Minibinder edits against Bacteroidota dihydrofolate reductase

The starting design is an 89-residue helical minibinder that rests mainly on its fourth helix against dihydrofolate reductase from Bacteroidota. None of these binders has been made or tested, and all structures and binding effects are computed.

Target sequence: MKLSILAAIDRNYGIGKDNALLWHLPADLRFFKTKTTGHTIIMGRNTFESIGGGKPLPNRTTIILTKNPHYNAPENCKIAHSLQHAIDMCANKDELFICGGAQIYALALPLVHTMYITHVHATLQADTFFPKWNPNEWKKVSETHCDADEKHAYSYTFAEYIKY

Starting binder: MDDGDEKVLKEVKKELKKLFREKEFVDLGLDYIKKKKNDDDLLEIAAKELRKRIKDIPIDPELKEEVIKVVKKHLPRFIQNLKNFLALQ

Backbone model:
Amino acid sequence: MKLSILAAIDRNYGIGKDNALLWHLPADLRFFKTKTTGHTIIMGRNTFESIGGGKPLPNRTTIILTKNPHYNAPENCKIAHSLQHAIDMCANKDELFICGGAQIYALALPLVHTMYITHVHATLQADTFFPKWNPNEWKKVSETHCDADEKHAYSYTFAEYIKY
Amino acid sequence: MDDGDEKVLKEVKKELKKLFREKEFVDLGLDYIKKKKNDDDLLEIAAKELRKRIKDIPIDPELKEEVIKVVKKHLPRFIQNLKNFLALQ
């Protein structure tokens, strides 16, 4: 079973502000959809509630990570109280995606061997950040540069990292 | 702006964040985006709902414009979140 991080970050590792993404990048949203459709995704409660006001994304199994034992999950969502608990719930799955937020990324970073990082070529005002990683521990095994255009205010690079 | 005014605006921002997470308002916002309805109508509805939530807070007439500015400042991010959510479906 493969455990992967999926994130988009700006030049200063910013991922969000005021419970929102710093950008609107349709190509990155399509990448996220393509990677996660048919798979299990793990996200923190705050991230889950921010994306769609508590509506789960269709065609994905969503595990909501929270320490609140009384949290009422929507139908078709699962609750886990630790990252290890969430991983253990999925023993027979092929790949699990860690989809944020910042605290969840920080908990996951020591455990994952694959990261899919979209590098957004901008420096934006953020209040939430992806954890810094040691580049000597990670090999960039692919990257795809995409230019800004009429629908994308910034250029960006899809990068895949594998832990040495 | 004095300390009382700052407390009012902080409470207004707090109530607006709660509104933006409520399923009923989220569903309304999604419907407006799917049907390409006017964002100004959604702004008016958000302001009306926010006023209900803060009705017990005495608001100086000078602060009414600042309350509207709080809604105008944060609504575009809410709309962007909903557009992103629709793209991920």

Helix 4 runs along the target loop from Lys17 to His24 and sets binder Phe85 and Leu88 against a nonpolar patch that includes target Leu29, Phe32, Ile51 and Leu57. Binder Arg21, on helix 1, forms a salt bridge with target Glu49, and binder Asp27, on helix 2, forms one with target Lys55. Each round edits the best binder so far, called the parent, and is compared with it.

Round 1 tries Lys23Arg + Gln80Ala, and computed binding is essentially unchanged. Arg23, on helix 2, only grazes target Lys55. On helix 4, alanine gives up the glutamine's hydrogen bond to the target Trp23 backbone and its packing on target His24, apparently at little cost. Neither edit is kept.

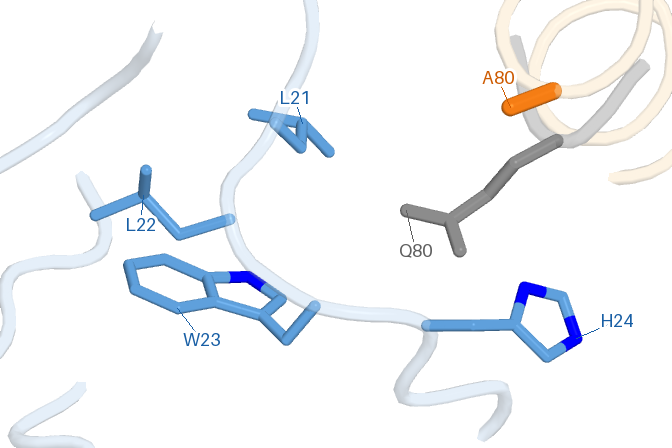
Gln80Ala near target Trp23 and His24, with the old side chain gray, the new one orange and target residues blue. These views use one predicted model apiece and draw its polar contacts as dashes; the text follows the consensus of the predictions, so the two can differ.

Val26Asp, in round 2, is predicted to impair binding. The helix 2 valine packs on target Gly53, while the variant cannot be placed with confidence. A charged carboxylate probably suits this close, nonpolar contact poorly, and valine stays.

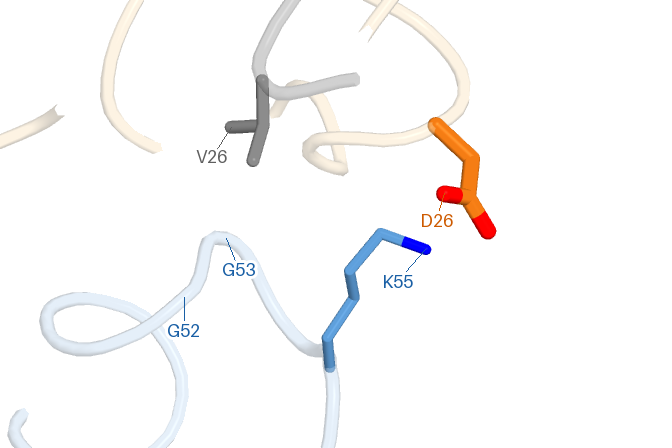
Val26Asp, laid onto the parent's pose, near target Gly53 and Lys55.

Round 3 makes Leu30Phe on helix 2, and the predicted effect is positive. Both side chains pack on target Lys55, but the ring may offer a broader surface to the lysine's hydrocarbon stem. Helix 4 gains packing on target Asp18 and Pro56 while losing contacts with target His24 and Leu29. Phe30 is carried forward.

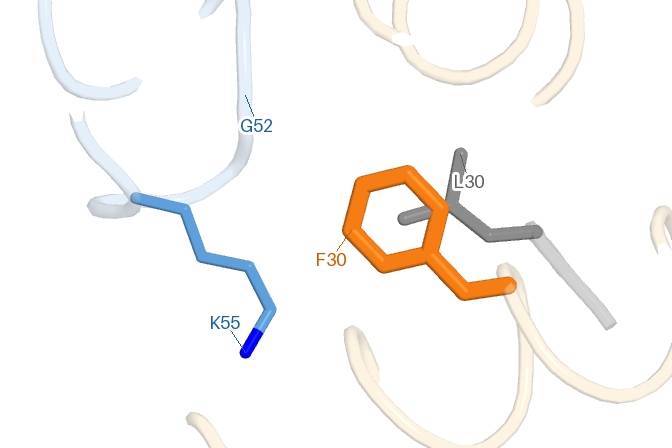
Leu30Phe beside target Gly52 and Lys55.

With Leu82Ile + Ala87Ser in round 4, computed binding goes down. Both sit on helix 4. Position 82 loses its faint contact with target Ile51 and Gly52, and serine, like alanine, hardly reaches target Leu29 and Lys33. Binder Arg77 also loses a salt bridge with target Asp18. Either edit could be responsible, and both are dropped.

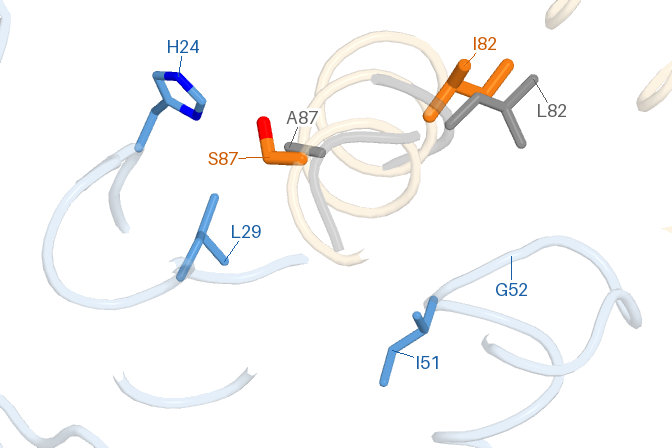
Ala87Ser and Leu82Ile with target Leu29, Ile51 and Gly52.

Round 5, Gln80Ser + Asn81Ala, is inferior by the score. In this parent Gln80 only brushes target His24, but Asn81 hydrogen-bonds to the backbone of target Asn19 and Ser50, which alanine's methyl cannot do. Binder Arg21 loses its bonds to target Asn46 and Ser50 too. Since shortening position 80 was tolerated in round 1, removing the asparagine is the likelier cause. The parent stands.

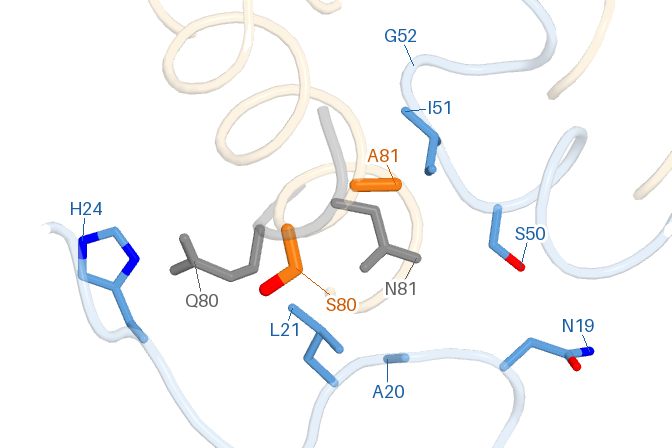
Asn81Ala and Gln80Ser near target Asn19, His24 and Ser50.

Round 6 pairs Lys17Phe + Gln80Leu and is predicted to improve binding. On helix 1, position 17 trades a hydrogen bond to target Asn46 for packing on target Asp18. Leu80 packs on target Trp23 and His24, whose rings suit a nonpolar neighbor. Binder Lys13 gains a salt bridge with target Asp18, and binder Asn81 and Asn84 add bonds to the same loop's backbone. The credit cannot be divided, and both edits join the parent.

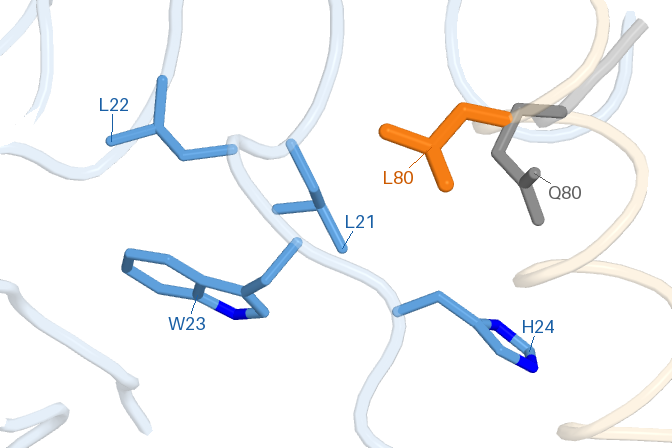
Gln80Leu beside target Trp23 and His24.

Arg21Ile + Leu88Met, in round 7, leaves computed binding about level. Isoleucine still packs on target Glu49 but forfeits the salt bridge and the hydrogen bonds to target Asn46 and Ser50. It also removes a positive charge close to target Arg45, which may offset those losses. Met88 reproduces leucine's packing on target Leu29, Phe32 and Leu57. The pair is not adopted.

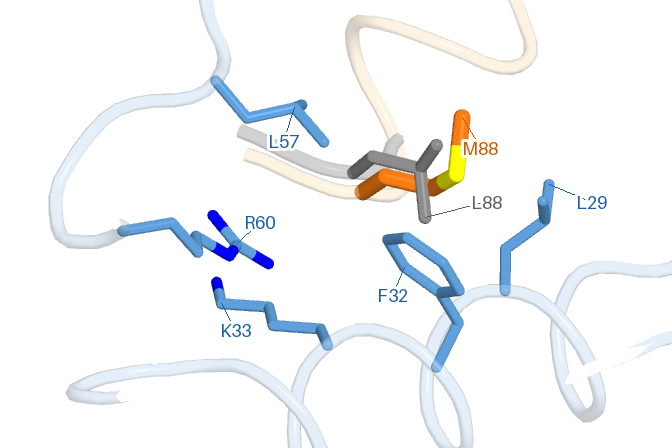
Leu88Met among target Leu29, Phe32 and Leu57.

Round 8 introduces Leu80Gly + Leu88Glu, and the predicted effect is strongly negative. No reliable pose emerges, so the explanation rests on the parent's contacts. Glycine removes the side chain lying on target Trp23 and His24 and tends to destabilize helices, while glutamate would bring a charge into the nonpolar patch. Both may contribute, and the leucines remain.

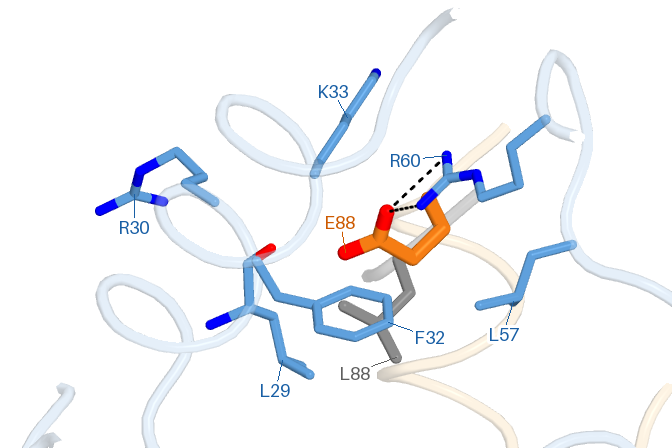
Leu88Glu with target Leu29, Phe32, Leu57 and Arg60.

Ala87Trp, round 9, is superior by the score. Alanine packs only on target Leu29, whereas the large indole spans target His24, Pro26 and Leu29. Nothing else shifts at the interface, so the added coverage is the likely reason. Trp87 enters the parent.

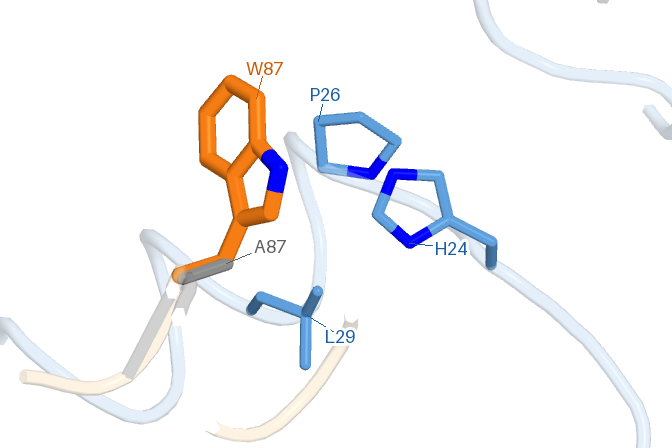
Ala87Trp beside target His24, Pro26 and Leu29.

In round 10, Phe17Tyr makes no real difference to predicted binding. Tyrosine keeps the packing on target Asp18, adds a hydrogen bond to that residue's backbone and reaches target Asn19. The new bond may merely replace one to water. Phe17 stays.

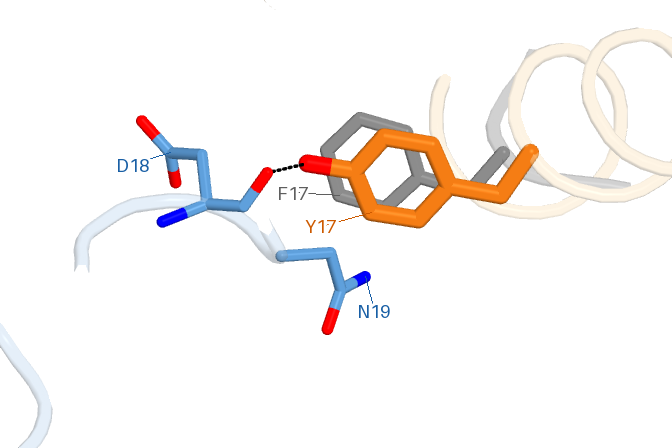
Phe17Tyr next to target Asp18 and Asn19.

Round 11 tests Asn81Glu, and computed binding goes down sharply. The asparagine bonds to the backbone of target Asn19, Leu21 and Ser50, tying two parts of the site together. Glutamate keeps only the bond to target Leu21, and binder Arg21 again loses its bonds to target Asn46 and Ser50. Longer, charged and unable to donate a hydrogen bond, glutamate seems a poor stand-in for the amide, as alanine did. Asn81 is retained.

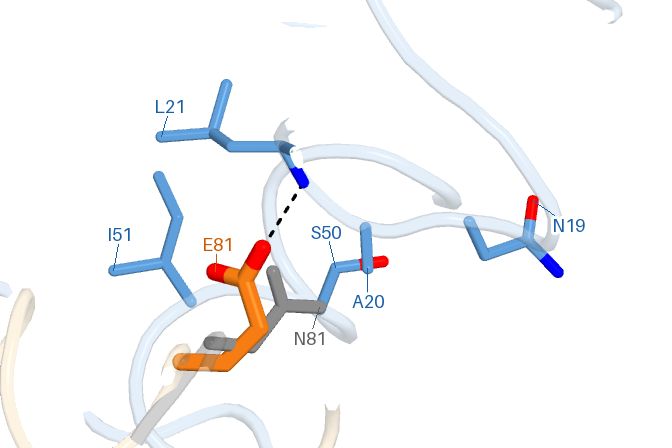
Asn81Glu among target Asn19, Leu21 and Ser50.

The predicted effect of Leu80Met + Leu88Met, in round 12, is neutral. Met80 packs on target Trp23 and His24, and Met88 on target Leu29, Phe32 and Leu57, just as the leucines do. Both sites appear to accept either nonpolar side chain. The parent is unchanged.

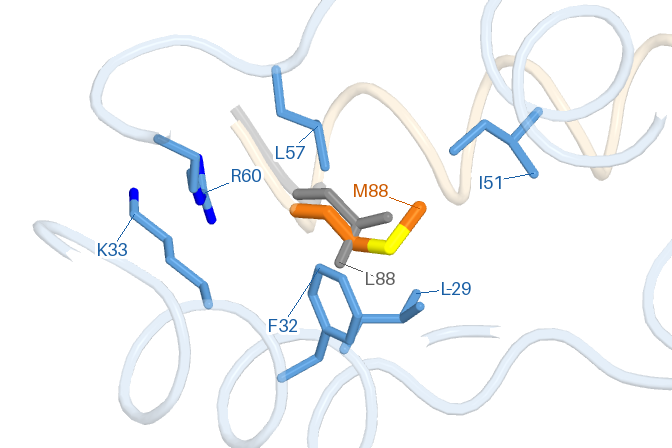
Leu88Met with target Leu29, Phe32, Ile51 and Leu57.

Round 13 makes Asn84Thr on helix 4, and computed binding holds steady. Threonine keeps the packing on target Leu21 and Leu29 but loses the hydrogen bonds to target His24 and the Trp23 backbone. Those bonds may be worth little, or new packing by binder Leu80, Asn81 and Phe85 may compensate. The edit is set aside.

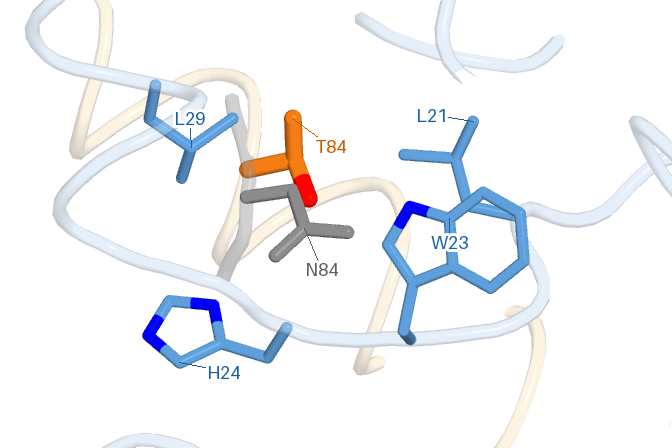
Asn84Thr near target Leu21, Trp23, His24 and Leu29.

Arg21Ile + Glu49Lys, in round 14, is predicted to impair binding. Ile21 again gives up the arginine's polar contacts. The binder's own residue 49, on helix 3, has no lasting target contact before or after. Because Arg21Ile was tolerated in round 7, the charge reversal may act indirectly, but the partner edit and parent both differ, and the contacts do not settle it. Both are discarded.

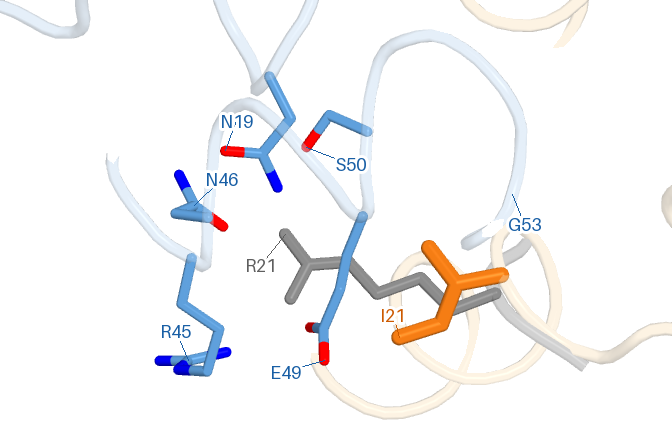
Arg21Ile near target Arg45, Asn46, Glu49 and Ser50.

Round 15 combines Asn84Met + Trp87His, and the predicted effect is negative. Met84 adds packing on target Ile51 but loses asparagine's hydrogen bonds. The smaller His87 reaches only target Leu29, uncovering target His24 and Pro26. Threonine lost the same bonds harmlessly, which points to the missing indole, though methionine's bulk could also matter. Neither edit is kept.

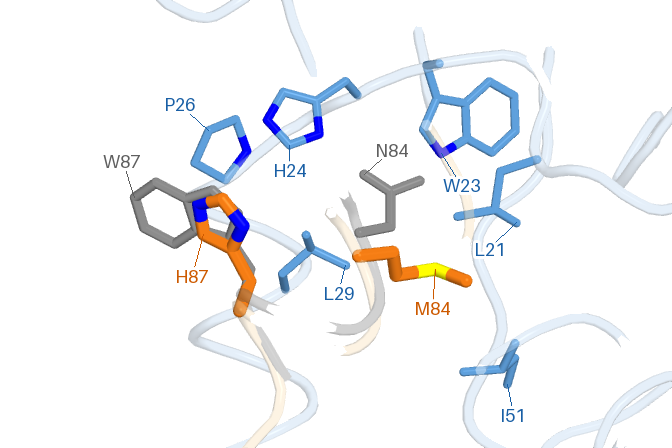
Asn84Met and Trp87His with target Trp23, His24, Pro26 and Leu29.

With His74Met + Leu88Met in round 16, computed binding goes up. Met74, on helix 4, packs on target Asp18 as histidine did, and Met88 keeps leucine's contacts. Binder Arg77 gains packing on target Asp18, and binder Phe85 on target Pro56. Leu88Met appeared in two neutral rounds, so His74Met is the likelier contributor, although it is never tried alone. Both edits are kept.

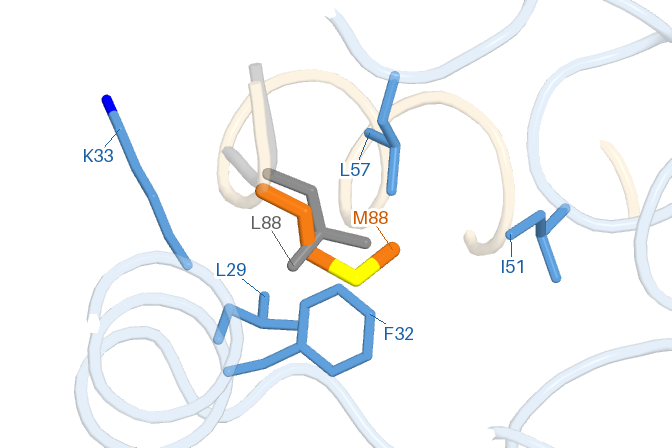
Leu88Met against target Leu29, Phe32 and Leu57.

The round 16 design is the best overall, carrying Lys17Phe + Leu30Phe + His74Met + Gln80Leu + Ala87Trp + Leu88Met. Its predicted binding is far better than the starting design's, and its interface is modelled with confidence.

Final binder: MDDGDEKVLKEVKKELFKLFREKEFVDLGFDYIKKKKNDDDLLEIAAKELRKRIKDIPIDPELKEEVIKVVKKMLPRFILNLKNFLWMQ

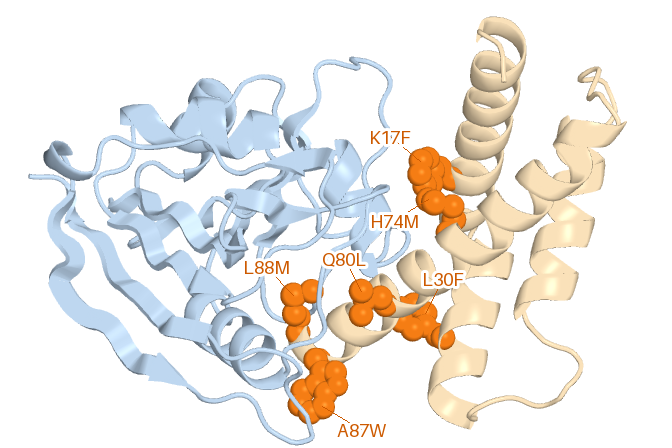
The final complex, with the target pale blue, the binder pale orange and side chains that differ from the start as orange spheres.

The predictions favor a largely nonpolar helix 4 face around one polar anchor, binder Asn81, whose neutral amide bonds to the target backbone. They favor tryptophan at binder position 87, across target His24, Pro26 and Leu29, and leucine or methionine at 80 and 88. Binder Phe85 covers the target surface from Ile51 to Leu57 but is never varied.

At the edges, the models prefer binder Val26 on target Gly53 and binder Phe30 on target Lys55. An aromatic ring at binder position 17 and methionine at 74 suit the surface around target Asp18, though each arrived with another edit. Extra hydrogen bonds from binder positions 17 and 84 bring no clear predicted benefit. The changes to avoid are acidic side chains at binder positions 26, 81 and probably 88, and, on the evidence of paired edits, removing the amide at 81 or shrinking the ring at 87.